# Reshaping a minibinder against an FMN reductase

Phe169 presents a large aromatic side chain at the end of the last helix of the target, an FMN reductase from Paenibacillaceae. Ala164, Leu165, Ala167 and Ala168 share that helix, the chain ends at Arg170, and a nearby loop carries His102 and Asn103.

Target sequence: MKMTMIVGNPKPLSKTFSFAEAALDALKQQLAEQGEQEIELVKIDLANYGTALVQWDQAVIADLIEQVAASSYLVIASPTYKATYTGLLKLFLDILPMGALHNKLVLPMMVGASPQHQLAVELHLKPVLAELGAATMSKGLYLLDTQLEGCTELINEWMAGNKALIAAFR

Starting binder: MSEEEMLERKLAESKQREAFYRRKIAEAAGGDPEVVAILEALLEEVLREIEEREAAIREYREERRRQ

Here is the predicted structure of the unmutated complex.
Amino acid sequence: MKMTMIVGNPKPLSKTFSFAEAALDALKQQLAEQGEQEIELVKIDLANYGTALVQWDQAVIADLIEQVAASSYLVIASPTYKATYTGLLKLFLDILPMGALHNKLVLPMMVGASPQHQLAVELHLKPVLAELGAATMSKGLYLLDTQLEGCTELINEWMAGNKALIAAFR
Amino acid sequence: MSEEEMLERKLAESKQREAFYRRKIAEAAGGDPEVVAILEALLEEVLREIEEREAAIREYREERRRQ
């Protein structure tokens, strides 16, 4: 079983990346408690792919599409820029074929500086994921960048609230 | 590629999704009924999509035959 995280922050190893790692670890832990023993984690930091995405580098794009296709679960995470997800994340979503997210559970996350944009996941990120065929968590997770130290508890509550949905894609 | 071939590819994709959810339901049988109910709801959406895509292909073929 493969689980992949995709992080759309323009700077590598961002706070958004750390939040996505915590989500990926919590998901692995919950599935391991349900008996999953062979879980491969893939971490894609789109900051390392900007030139290739803009230029449509065919070898890089094919590899990214293959990673998505092989994944049963995808954590898709973005900082909140201008009330929505980043252009870098959109460049990645643009290279995916229609239906690329069929038969997968997507865990959409966004990180912002204030509660003002707490609906950004539902209003902006989830609709484009639905267009690509994703089944998603019942509600995406919006986090404040100041919540990094306490994020494990918030993420565990998120996973627990979606336990049956997560188990359905196992 | 023709329009008919594109319509048939879309139908084939939906049928692969149907097979996926039917397999997941069979694997979940006898387990948590909430998991089965979620999978059945997802399958139901795919079945509606298949019906629509089959109808679109039939309508396209009927129109081509008459013209």

The binder had 67 residues, so every higher residue number below belongs to the target. On its first helix, Arg17 touched His102, Phe20 touched Asn103, Tyr21 met Phe169, and Lys24 hydrogen-bonded to the Arg170 backbone. On its second, Glu34, Val35, Ile38, Leu39 and Leu42 lay along the target's last helix.

All structures and effects of substitutions were computed, not measured. Each mutant was made from, and compared with, the best design so far, called the parent sequence.

## Gln16Asp + Ile38Val

For Gln16Asp + Ile38Val, the predicted result was a gain in binding. Gln16 had lacked a stable partner, whereas Asp16 touched His102 and hydrogen-bonded to Asn103, whose amide suits a carboxylate. The smaller Val38 kept Leu165 but left Ala164. Elsewhere, Met6 reached Met98 and Glu34 drew back from Ala164. The new polar contact may explain the gain, though neither substitution was tested alone. Both were kept.

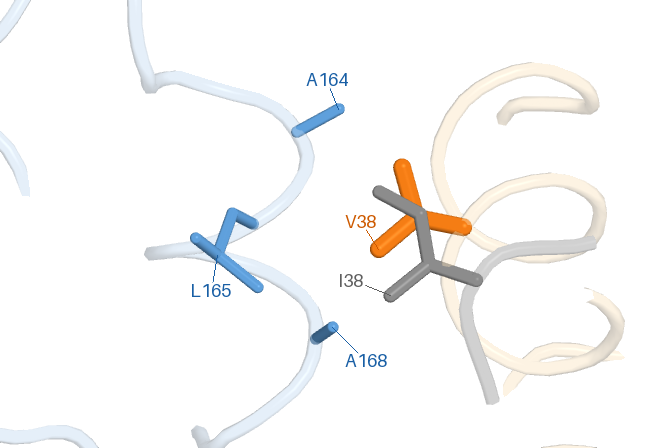
Ile38Val beside target Ala164, Leu165 and Ala168, with the old side chain gray, the new one orange and target residues blue. Dashes in these pictures mark polar contacts in a single prediction; some don't hold up in repeat predictions, and the text doesn't count them.

## Glu13Leu + Ala41Glu

Following Glu13Leu + Ala41Glu, the modelled complex showed improved binding. Glu13 had only grazed Gly99, His102 and Gly133, while Leu13 settled against Met98, a natural partner for a hydrophobic side chain. Position 41 made no lasting target contact in either form, so leucine was the likelier contributor. Both entered the parent sequence.

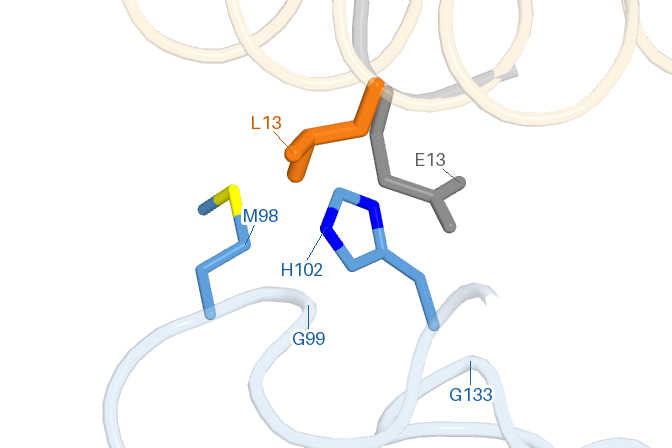
Glu13Leu with target Met98, Gly99, His102 and Gly133.

## Lys24Glu + Glu34Lys

Lys24Glu + Glu34Lys was predicted to make the binder bind far worse. The mutant could not be placed reliably on the target, so its contacts were unknown. Glu34 had merely brushed Ala164, but Lys24 had donated a hydrogen bond to the Arg170 backbone. Glutamate cannot normally do that, which suggested position 24 as the cause. The pair was discarded.

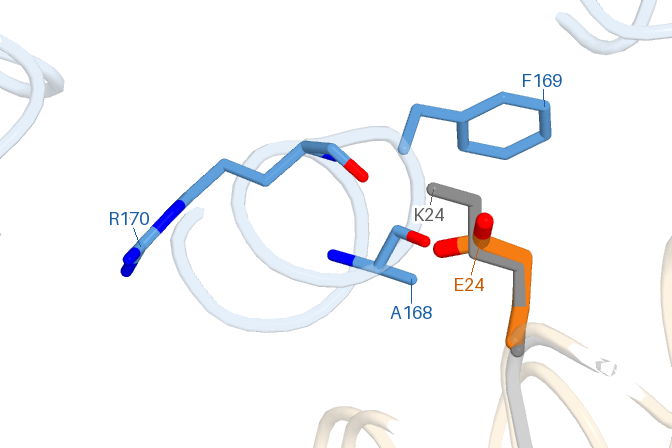
Lys24Glu laid onto the parent's pose, near target Ala168, Phe169 and Arg170.

## Asp16Tyr + Lys24Met

With Asp16Tyr + Lys24Met, computed binding fell far below that of the parent sequence. Tyr16 still touched His102 but lost the Asn103 hydrogen bond. Met24 lay against Ala168 and Phe169 instead of bonding to Arg170, and Lys10 lost its contact with Met98. Nonpolar contact apparently could not replace the polar links, and neither substitution was kept.

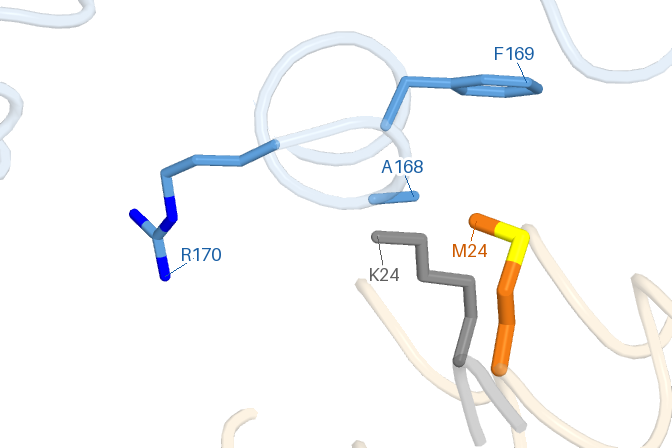
Lys24Met with target Ala168, Phe169 and Arg170.

## Phe20Trp + Glu34Ser

After Phe20Trp + Glu34Ser, predicted binding was essentially unchanged. Trp20 spanned Asn103 and Phe169 as Phe20 had in the parent sequence, suggesting that either aromatic ring fitted. Ser34 was as peripheral to Ala164 as glutamate. Asp16 lost its bond to Asn103 with no clear net cost. The parent sequence stayed.

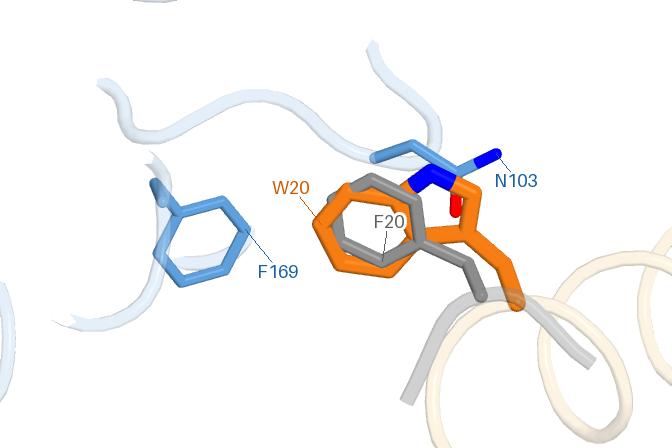
Phe20Trp with target Asn103 and Phe169.

## Met6Ile + Phe20Leu

Met6Ile + Phe20Leu weakened binding in the model. The shorter Ile6 scarcely reached Met98, and Leu20 kept Asn103 but lost Phe169. Tyr21 also left Phe169, Asp16 lost its Asn103 bond, and Lys24 switched from the Arg170 backbone to that of Ala168. The ring at position 20 may have helped seat its neighbours, although Ile6 could share the blame. Both were dropped.

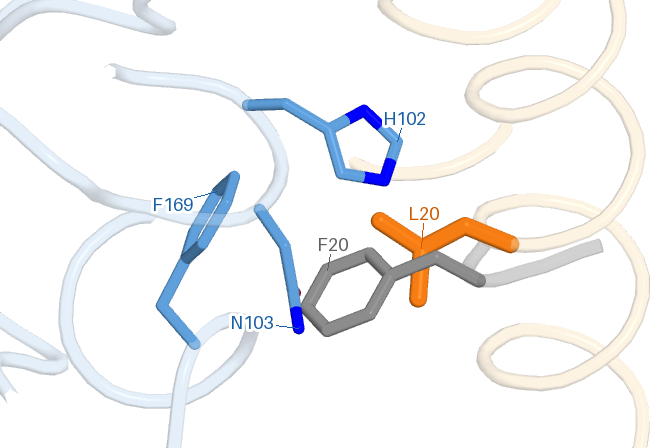
Phe20Leu with target His102, Asn103 and Phe169.

## Lys10Met + Val35Ala

The expected result of Lys10Met + Val35Ala was a loss of binding. Met10 preserved the lysine's contact with Met98. Val35 had covered Ala164, Ala167 and Ala168, whereas Ala35 reached only Ala168. Such small target side chains probably needed valine's extra bulk to close the gap. The mutant was set aside.

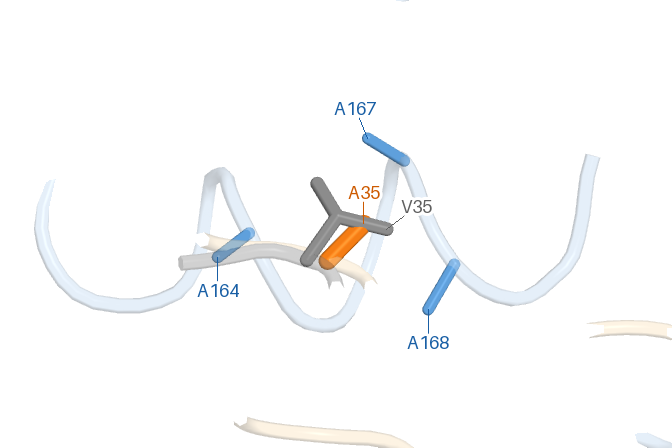
Val35Ala with target Ala164, Ala167 and Ala168.

## Tyr21Met + Glu34Val

Following Tyr21Met + Glu34Val, the complex showed impaired predicted binding. Met21 still touched Phe169, and Val34 skimmed Ala164 as glutamate had, so the contacts did not explain the loss. A rigid ring may suit Phe169 better than a flexible chain. Neither substitution was kept.

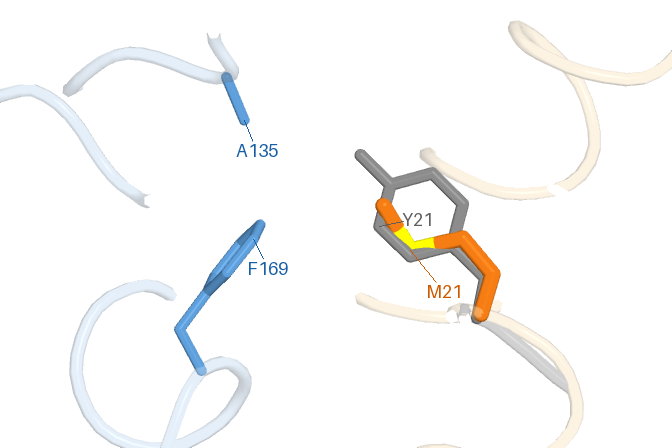
Tyr21Met with target Ala135 and Phe169.

## Leu13Phe + Glu34Arg

Leu13Phe + Glu34Arg made little difference to modelled binding. Phe13 retained leucine's contact with Met98 and extended to Gly99 and His102, while Arg34 remained at the fringe of Ala164. Position 13 seemed to accept more bulk without profiting from it. The parent sequence was retained.

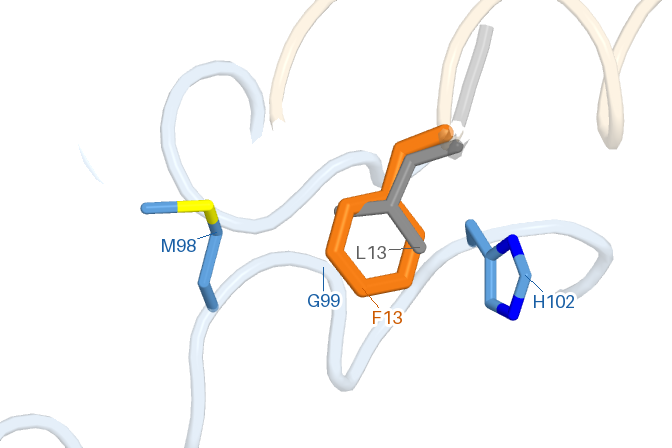
Leu13Phe with target Met98, Gly99 and His102.

## Lys24Val + Val35Tyr

For Lys24Val + Val35Tyr, the prediction was a large loss of binding. No dependable bound arrangement emerged. Valine could not supply lysine's hydrogen bond to Arg170, and tyrosine may have been too large for the space against Ala164, Ala167 and Ala168. Either could have been responsible, and both were rejected.

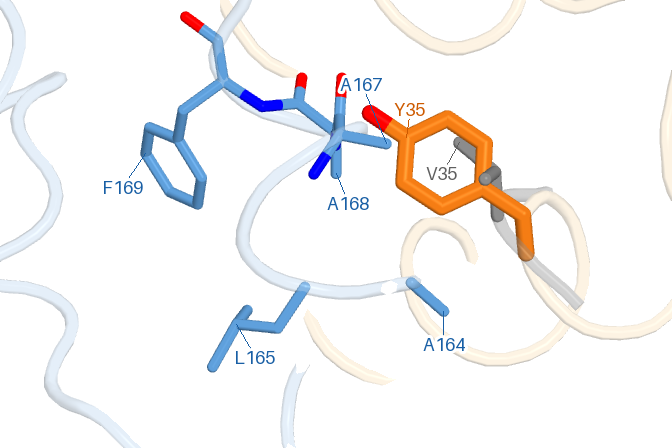
Val35Tyr laid onto the parent's pose, beside target Ala164, Leu165, Ala167, Ala168 and Phe169.

## Arg17Gln + Val46Asn

After Arg17Gln + Val46Asn, the complex showed stronger computed binding. Gln17 kept arginine's contact with His102 and added a hydrogen bond to the Gly133 backbone, which its shorter, neutral side chain seemed well placed to reach. Neither Val46 nor Asn46 engaged the target consistently, making position 17 the likelier source of the gain. This mutant became the parent sequence.

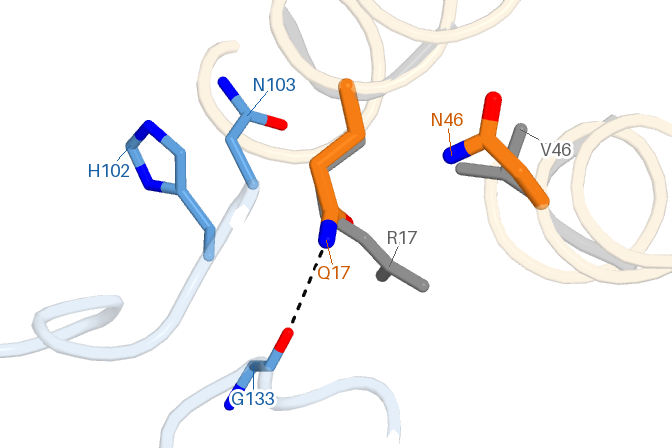
Arg17Gln + Val46Asn, shown with target His102, Asn103 and Gly133.

## Gln17Glu + Phe20Ile

Gln17Glu + Phe20Ile was predicted to weaken binding greatly. Glu17 still touched His102 and traded the Gly133 bond for bonds to His102 and the Asn103 backbone. Ile20 kept Asn103, but both it and Tyr21 lost Phe169. Leu13 left His102, Asp16 lost its Asn103 bond, and Lys24 gained one to the Ala168 backbone. The new hydrogen bonds apparently could not offset this disruption, and the pair was discarded.

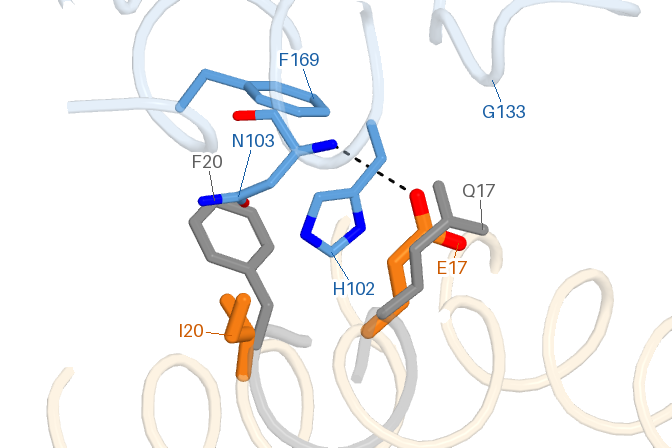
Gln17Glu + Phe20Ile with target His102, Asn103, Gly133 and Phe169.

## Asp16Ser + Phe20Asn

With Asp16Ser + Phe20Asn, modelled binding dropped below that of the parent sequence. Asp16 had by now been hydrogen-bonding to both His102 and Asn103, but the shorter Ser16 held neither. Asn20 touched only Asn103, Tyr21 again left Phe169, and Lys24 lost its Arg170 bond. Both substitutions plausibly contributed, and neither was kept.

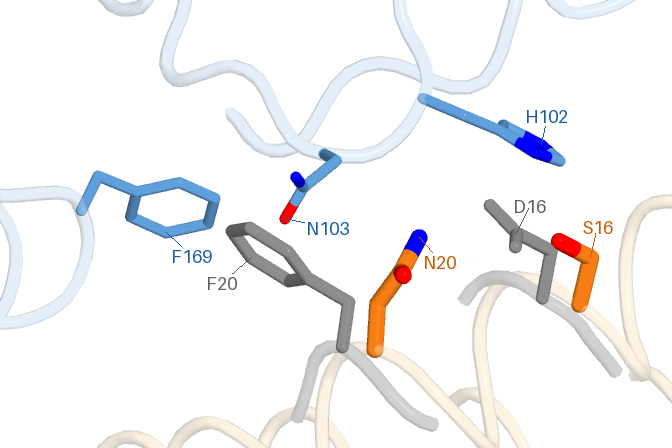
Asp16Ser + Phe20Asn with target His102, Asn103 and Phe169.

## Gln17Ser + Phe20Thr

Following Gln17Ser + Phe20Thr, predicted binding was impaired. Ser17 gave up His102 and Gly133, and both new hydroxyls hydrogen-bonded to Asn103. Thr20 did not reach Phe169, and Tyr21 lost that contact too, as it had with every nonaromatic residue at position 20. Extra polar bonds seemed a poor exchange for the aromatic cluster. The parent sequence stayed.

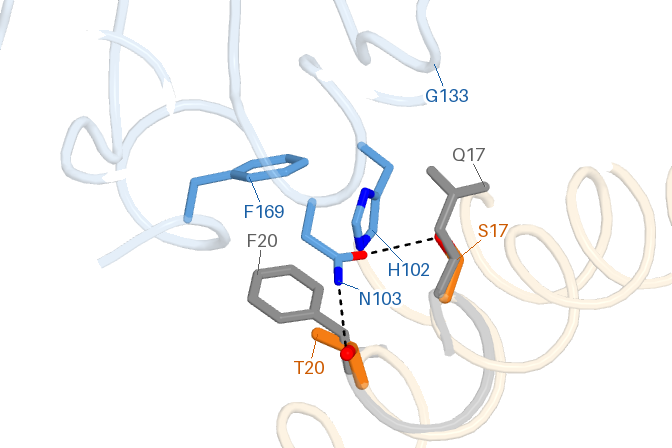
Gln17Ser + Phe20Thr with target His102, Asn103, Gly133 and Phe169.

## Val35Ala + Leu42Tyr

Val35Ala + Leu42Tyr made the binder far weaker in the prediction. Ala35 touched only Ala164, which Val38 no longer reached. Tyr42 abandoned leucine's partner, Phe169, to lie against Ala135 and hydrogen-bond to the Thr136 backbone. The earlier mutant containing Val35Ala had suffered less, hinting that the bulky tyrosine added to the damage. Both were dropped.

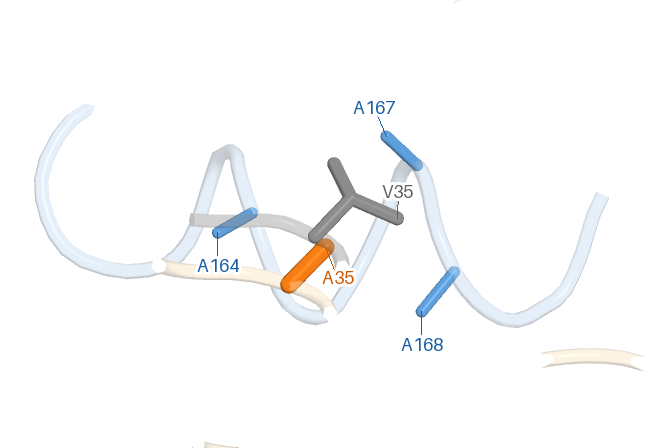
Val35Ala beside target Ala164, Ala167 and Ala168.

## Gln17Ser + Leu42Ile

For Gln17Ser + Leu42Ile, computed binding was about level with the parent sequence. Ser17 replaced the Gly133 bond with bonds to His102 and Asn103, while Ile42 preserved the Phe169 contact. Serine's apparent tolerance here pointed to Phe20Thr as the main liability in the earlier Gln17Ser mutant. The parent sequence was retained.

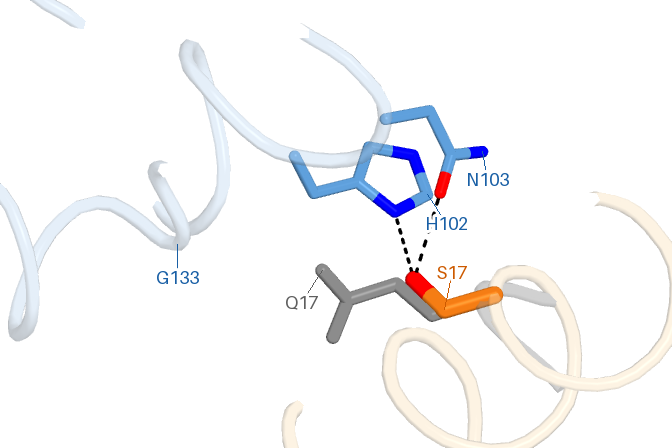
Gln17Ser with target His102, Asn103 and Gly133.

## What the target wants from a binder

The best design carried Glu13Leu + Gln16Asp + Arg17Gln + Ile38Val + Ala41Glu + Val46Asn. It was predicted to bind far better than the starting binder, with a confidently modelled interface.

Final binder: MSEEEMLERKLALSKDQEAFYRRKIAEAAGGDPEVVAVLEELLEENLREIEEREAAIREYREERRRQ

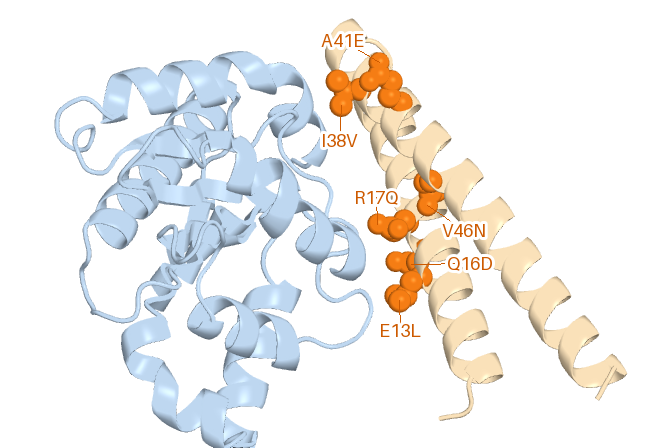
The whole final complex, with the target pale blue, the binder pale orange and side chains that differ from the start as orange spheres.

Because substitutions came in pairs, preferences at single positions remain inferences. Around Phe169, the predictions favor phenylalanine or tryptophan at binder position 20, tyrosine at 21, and leucine or isoleucine at 42. Along the rest of that target helix, they favor modest aliphatic side chains: Val35, Val38 and Leu39. They also favor Lys24 for the Arg170 backbone, since every mutant replacing it fared far worse.

At the His102 and Asn103 loop, the predictions favor aspartate at 16 and a neutral hydrogen-bonding residue, glutamine or perhaps serine, at 17. Met98 is best met by leucine or phenylalanine at 13, alongside Met6 and Lys10. Position 34 appears permissive, and 41 and 46 lie off the interface.

The changes to avoid are removing the ring at 20 or 21, replacing Lys24, shrinking or greatly enlarging Val35, and putting tyrosine at 42. In these models, new hydrogen bonds did not make up for lost contact with Phe169.